The target is a Tat pathway signal sequence domain protein from Cohaesibacter.

Target sequence: MRTLIFSTVVSCLTLIQPALAQQGGSLDLELNNSVQHDGVCRLSFMVRNGLTVPVKDVGLEVVLLNKDGLAQDFMMLRTGELIKGKRRVRQFDLPDVSCGDIGEILINDVADCQGEGLSPANCLAVLSASSRTSIKLGL

Starting minibinder: EDFMDEIMDLVIEQLKDVTDAEEFAKKANEIAKEYKKKNGEPPLRFAFPPDEMSAEETLDFVKRFREHRKAKQ

Here is the predicted structure of the unmutated complex.
Amino acid sequence: MRTLIFSTVVSCLTLIQPALAQQGGSLDLELNNSVQHDGVCRLSFMVRNGLTVPVKDVGLEVVLLNKDGLAQDFMMLRTGELIKGKRRVRQFDLPDVSCGDIGEILINDVADCQGEGLSPANCLAVLSASSRTSIKLGL
Amino acid sequence: EDFMDEIMDLVIEQLKDVTDAEEFAKKANEIAKEYKKKNGEPPLRFAFPPDEMSAEETLDFVKRFREHRKAKQ
């Protein structure tokens, strides 16, 4: 009596992962500090270019959310030049803002990303956001 | 939103001859404040790094930002 156990092995030919890390790196944006000076909130961002190319500028649409999560202010933020592999601190003064009233800074869009092979879309895909302060920095 | 596009269009038109980068940034934020007073929209702020870009480069940035938003519509 023949007992044939057929194990059907479905050969999955190669899953080519199309989403290998594009450049092999990231753009890192960290809210490093917030300091209140009278009616001005000074925000300090640590920006790191972890990409393989220089970045001439990154333009961000940013929204300031209060502690209840409600949108208060829209902001066009530009980073300026980011040398490959370098970190830089960028400071922005927000007149008529109390740092204590900000719950979160939301990166709503990447509107510009200048460098060889860079676009708003591929820069957004490699953007990383974090905060060392009580104010959240979100994507 | 439409208020951001309108403010950017005002900046592009009114500040095209401004040659000092600090003056450009100040006047752009003044335009946004005046727009808010008249229309009651959430304020728009222009956060430019000091001393790194000319007024011409900053104007070009506002133009590119505006074009990006237009392409998304």

All structures and binding outcomes described here are computed predictions, not measurements.

How does the starting design fare with the swaps F3→L, L44→I, V62→D and F65→H?

Result: This mutant ranks far lower. In the starting binder, F3 in helix 1 and L44 in the strand lie against target F74, F65 in helix 3 rests on target L60, E61, M76 and A111, and V62 grazes target M76. The mutant cannot be placed reliably, so its contacts are unknown. A charge beside the nonpolar M76 may be costly, but no swap is isolated.

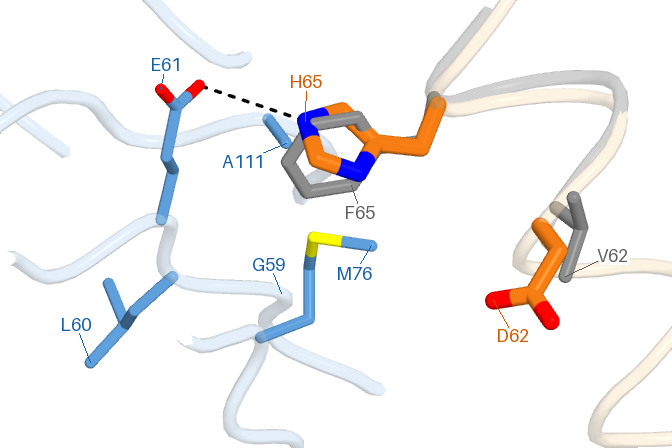
Binder F65→H and V62→D near target L60, E61, M76 and A111, with old side chains gray, new ones orange and target residues blue. These views use one predicted model apiece and draw its polar contacts as dashes; the description keeps to bonds found in a majority of the models.

What happens when A32→G removes a methyl group from the binder's helix 2?

Result: Predicted affinity is about the same. Neither alanine nor glycine keeps in contact with the target here, which probably explains the indifference. The starting design remains the running best.

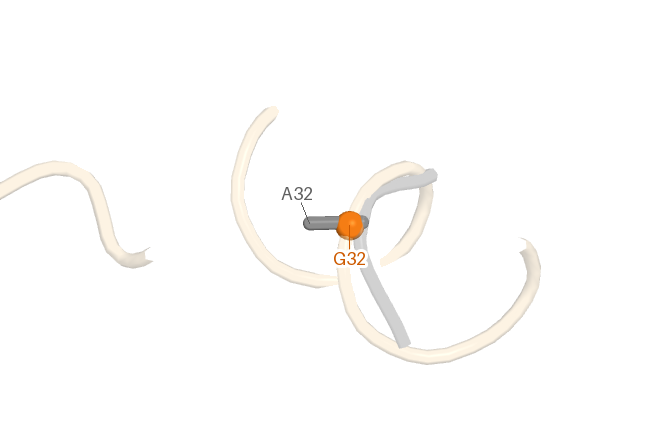
Binder A32→G, with no target residue close enough to draw.

What does F65→L do in helix 3?

Result: The mutant is expected to be a weaker binder. Leucine still meets target M76 and A111 but loses phenylalanine's contacts with L60 and E61, and binder A47 loses its backbone hydrogen bond to target R78. Being hydrophobic seems insufficient at position 65; a flat ring may span this patch better than a branched chain.

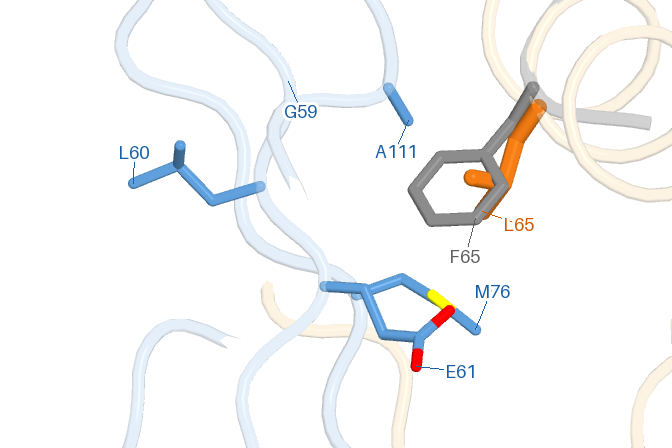
Binder F65→L beside target L60, E61, M76 and A111.

How does a larger ring, F65→W, fare together with F46→M in the strand?

Result: Predicted affinity is lower. Tryptophan hydrogen-bonds to target E61 and keeps M76 and A111, though not L60. Methionine at binder position 46 gives up the phenylalanine's packing against target M76. That loss, the bulk of tryptophan, or both could be responsible.

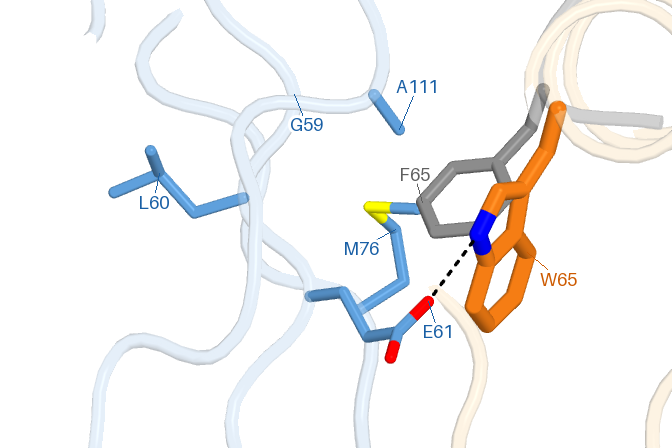
Binder F65→W beside target L60, E61, M76 and A111.

What follows from combining F3→V, P43→L, V62→D and R69→Y?

Result: The set is predicted to be severely damaging, and no dependable bound structure emerges. Originally, binder F3 touches target F74, the loop residue P43 lies against target D73, and R69 in helix 3 forms a salt bridge with target E61, which tyrosine cannot reproduce. V62→D also occurs in the first mutant, making it a suspect without proving its role.

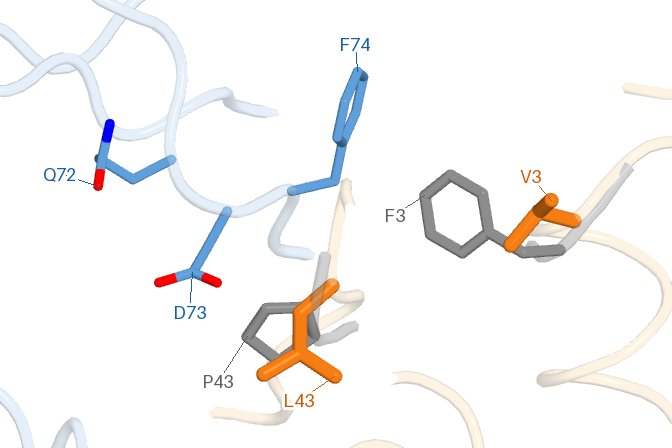
Binder P43→L and F3→V near target Q72, D73 and F74.

Where does a mutant with F48→Y, in the loop after the strand, and V62→F, in helix 3, rank?

Result: It ranks lower than the running best. Position 48 only brushes the target with either ring. Binder F62 now packs against target M76, but binder L44 loses target M75 and M76, and binder K33 loses its salt bridge to target D96. The added bulk may displace existing packing, although the two swaps cannot be separated.

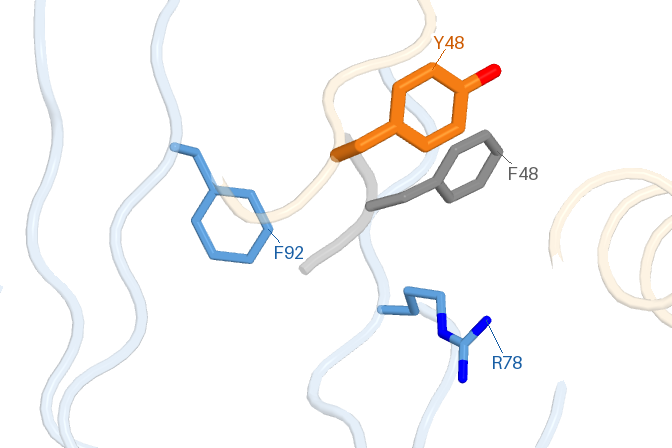
Binder F48→Y near target R78 and F92.

What if F48→Y is paired with H68→Y in helix 3?

Result: The pair is predicted to destabilize the complex. Binder Y68 preserves histidine's hydrogen bonds to target D109 and the V110 backbone, along with its packing against A111 and P120. Binder Y48 stays marginal, and L44 again loses target M75 and M76. The repeated loss hints at the shared F48→Y swap, without clearing H68→Y.

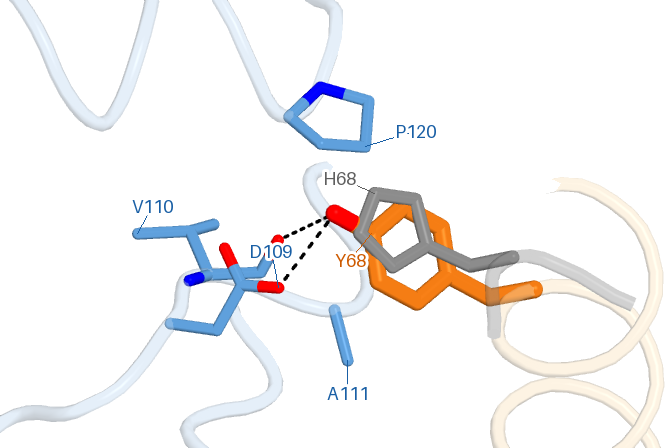
Binder H68→Y beside target D109, V110, A111 and P120.

How do M4→W, F46→M, M53→D and E57→R act together?

Result: The mutant is expected to be a weaker binder. In helix 1, W4 keeps target F74 but loses target E61, while binder M46 scarcely reaches target M76. The binder's loop residue 53 trades packing against target R78 for a salt bridge, and its R57 makes no lasting contact. Binder A47 also loses its backbone hydrogen bond to target M76, so the new charge pair may not compensate for a loosened strand.

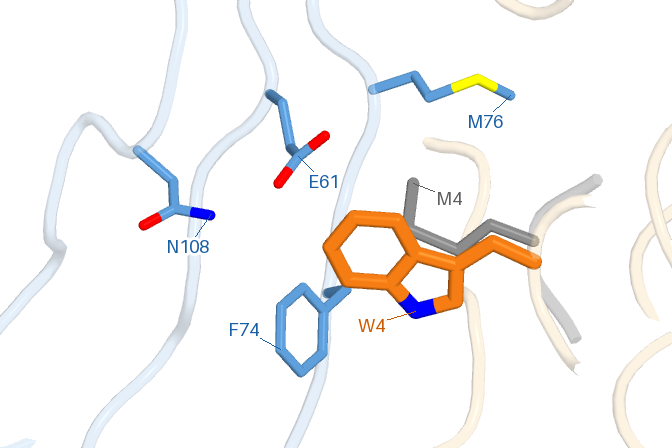
Binder M4→W near target E61, F74 and M76.

What is the effect of F48→R alone?

Result: Predicted affinity is lower. Where phenylalanine grazes target R78 and F92, arginine makes a backbone hydrogen bond with target D93. Meanwhile binder R45 and A47 lose their backbone bonds to target M76. Such bonds join the two proteins' strands edge to edge, so the swap appears to pull that pairing out of place.

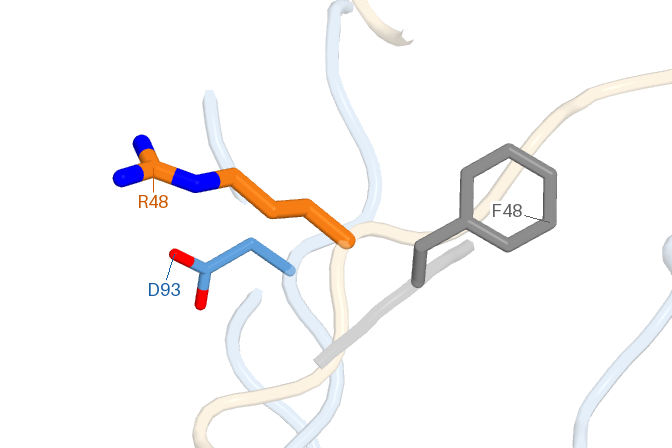
Binder F48→R near target D93, with the old binder laid onto the new pose.

What does A47→L do in the binder's strand?

Result: This mutant is expected to be a much stronger binder and becomes the running best. Alanine touches target M75 and F92; leucine keeps both and also reaches L77 and L94, while retaining the backbone bonds to target M76 and R78. It probably fills a hydrophobic hollow that alanine leaves partly empty. That evidently outweighs losing the salt bridge from binder K33 to target D96 and the contact of binder L44 with target M76.

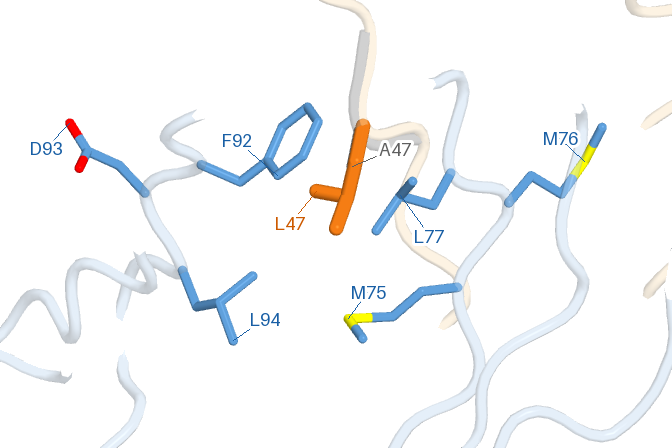
Binder A47→L among target M75, L77, F92 and L94.

With L47 in place, how do the loop swaps P43→L and P49→Q fare?

Result: They are predicted to be advantageous, and both carry forward. Binder L43 keeps proline's contact with target D73 and backbone bond to F74. Binder Q49 leaves target R78 to lie against R90 and hydrogen-bond to the Q91 backbone, while binder L47 loses its backbone bond to target R78. Glutamine's polar reach may help, as may freeing the backbone from proline, but neither swap is tested alone.

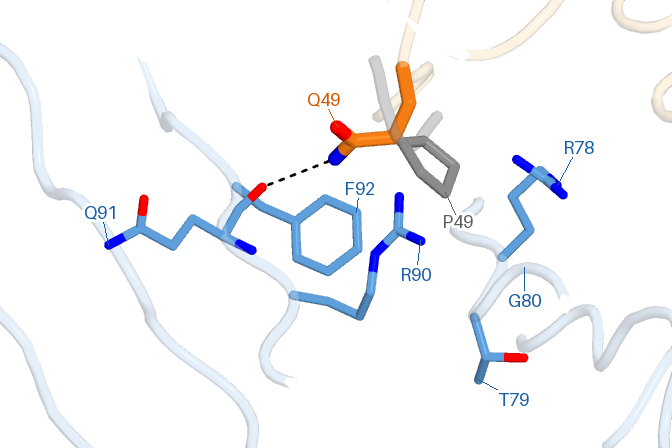
Binder P49→Q near target R78, R90 and Q91.

How does the running best respond to L44→Y, F46→L, M53→I and R69→L?

Result: Predicted affinity is far lower. Binder Y44 keeps target F74 but loses M75, binder L46 no longer holds target M76, and binder L69 cannot form arginine's salt bridge to target E61. Binder I53 still touches target R78, and K72 picks up a bridge to target E61. Thinner packing along the strand and the lost arginine plausibly add up, though their shares are unknown.

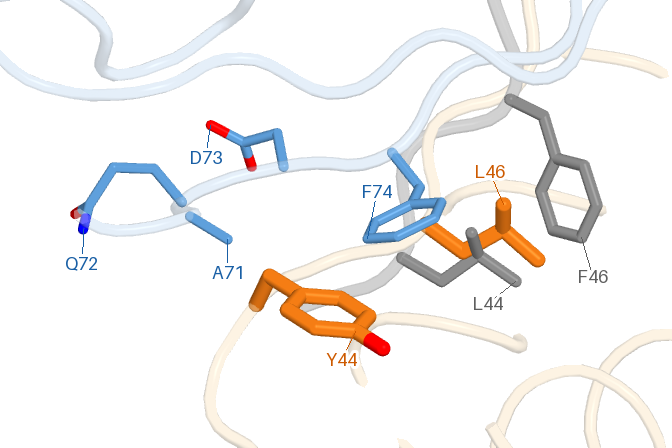
Binder L44→Y and F46→L near target Q72, D73 and F74, with the old binder laid onto the new pose.

What comes of I7→V in helix 1 together with F65→H?

Result: The pair is predicted to be tolerated, ranking about level with the running best, which stays unchanged. Position 7 has no steady target contact before or after. Histidine loses target L60 but keeps E61, M76 and A111 and adds a hydrogen bond to E61. Unlike leucine, it is a flat, polar ring, which may suit a patch that mixes an acid with nonpolar groups.

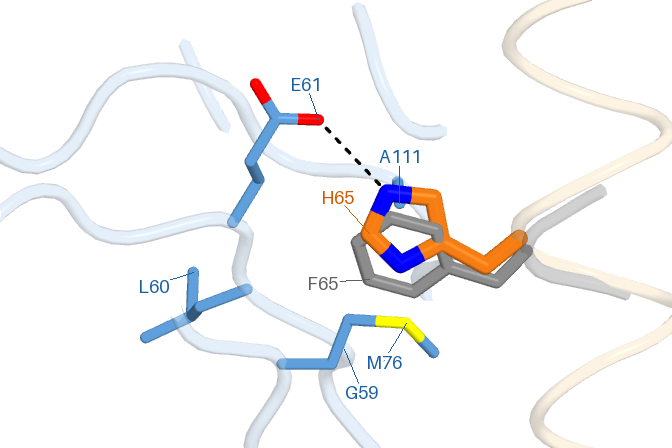
Binder F65→H beside target L60, E61, M76 and A111.

And what does I7→V do by itself?

Result: It ranks about the same and is not kept. Neither side chain engages the target. This suggests that F65→H is also roughly neutral in the preceding mutant.

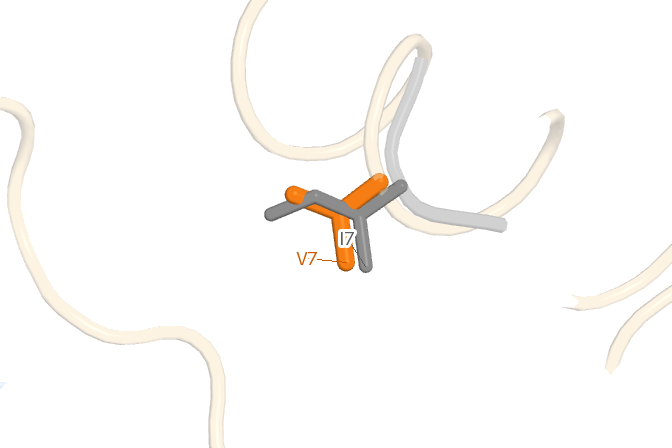
Binder I7→V, with no target residue near enough to show.

What if F65→H is accompanied by E67→A, also in helix 3?

Result: Predicted affinity is essentially unchanged, and neither swap is retained. Histidine again exchanges contact with target L60 for a hydrogen bond to target E61. Binder position 67 makes no lasting target contact as either residue, so its charge seems dispensable.

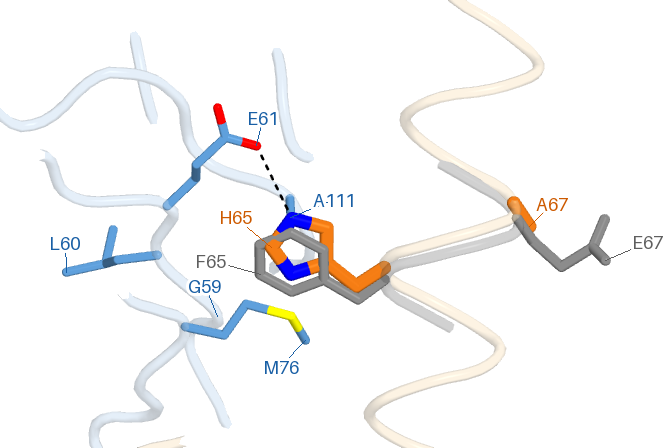
Binder F65→H and E67→A, with target L60, E61, M76 and A111.

How does helix 3 take E57→D, T58→M, F61→A and F65→H together?

Result: The set is predicted to stabilize the complex, and all four swaps enter the running best. Binder positions 57 and 58 have no steady target contact before or after, and H65 hydrogen-bonds to target E61. Binder A61 gives up the ring's contacts with target G59, M76 and L77, but still touches R78 and hydrogen-bonds to it through its own backbone. Binder L47 regains its backbone bond to target R78, and binder F48 settles against target M76. Removing the ring may let the strand seat more closely, although F61→A is not isolated.

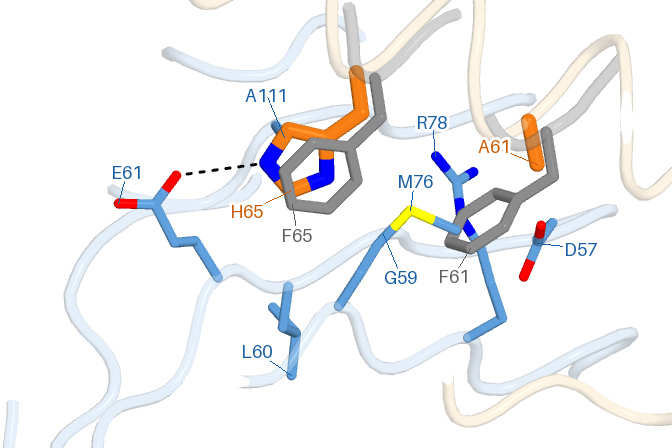
Binder F65→H and F61→A near target G59, E61, M76, R78 and A111.

What happens with M8→L in helix 1, L43→R and Q49→N in the loops, and A61→F?

Result: This mutant ranks lower. Binder L8 gains firmer contact with target M76, and R43 keeps the contacts of L43. In the running best, binder Q49 hydrogen-bonds to target R90 and the R78 backbone; the shorter asparagine holds neither. The restored binder F61 covers target M76, L77 and R78, while binder L47 loses its backbone bond to R78. Both shorter reach at 49 and crowding at 61 are plausible causes.

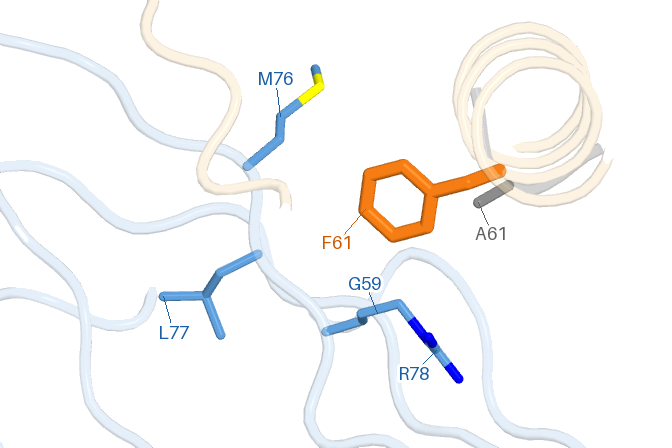
Binder A61→F beside target G59, M76, L77 and R78.

The best design overall carries P43→L, A47→L, P49→Q, E57→D, T58→M, F61→A and F65→H. It ranks far higher than the start, and its interface is predicted with confidence.

Final sequence: EDFMDEIMDLVIEQLKDVTDAEEFAKKANEIAKEYKKKNGEPLLRFLFQPDEMSAEDMLDAVKRHREHRKAKQ

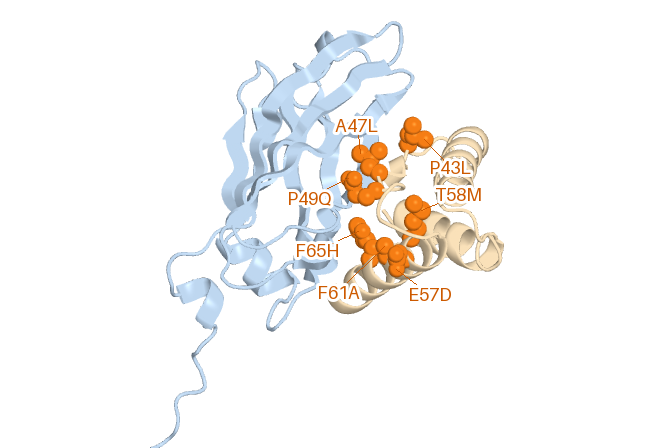
The whole final complex, with the target pale blue, the binder pale orange and side chains that differ from the start as orange spheres.

Against this target, the predictions favor a binder whose residues 43 to 47 pair backbone to backbone with target F74, M76 and R78. The clearest preference is for leucine over alanine at binder position 47, reaching into the hydrophobic cluster of target M75, L77, F92 and L94. Around it, the favored binder keeps nonpolar L44 and F46 against target F74, M75 and M76, and R45 paired with target D73. A long polar side chain at binder position 49 and a small one at 61 also appear favorable, though that evidence comes from combined swaps.

Along helix 3, the predictions favor phenylalanine or histidine at position 65. The best design also retains binder H68 near target D109 and V110, and the basic R64, R69 and K72 opposite target D112, E61 and D109, respectively.

The predictions disfavor leucine at binder position 65 and arginine at 48, each tested alone. With less certainty, they argue against aspartate at 62, tyrosine at 48 and replacing F46. More broadly, they discourage gaining a peripheral contact at the cost of the backbone pairing with target M76.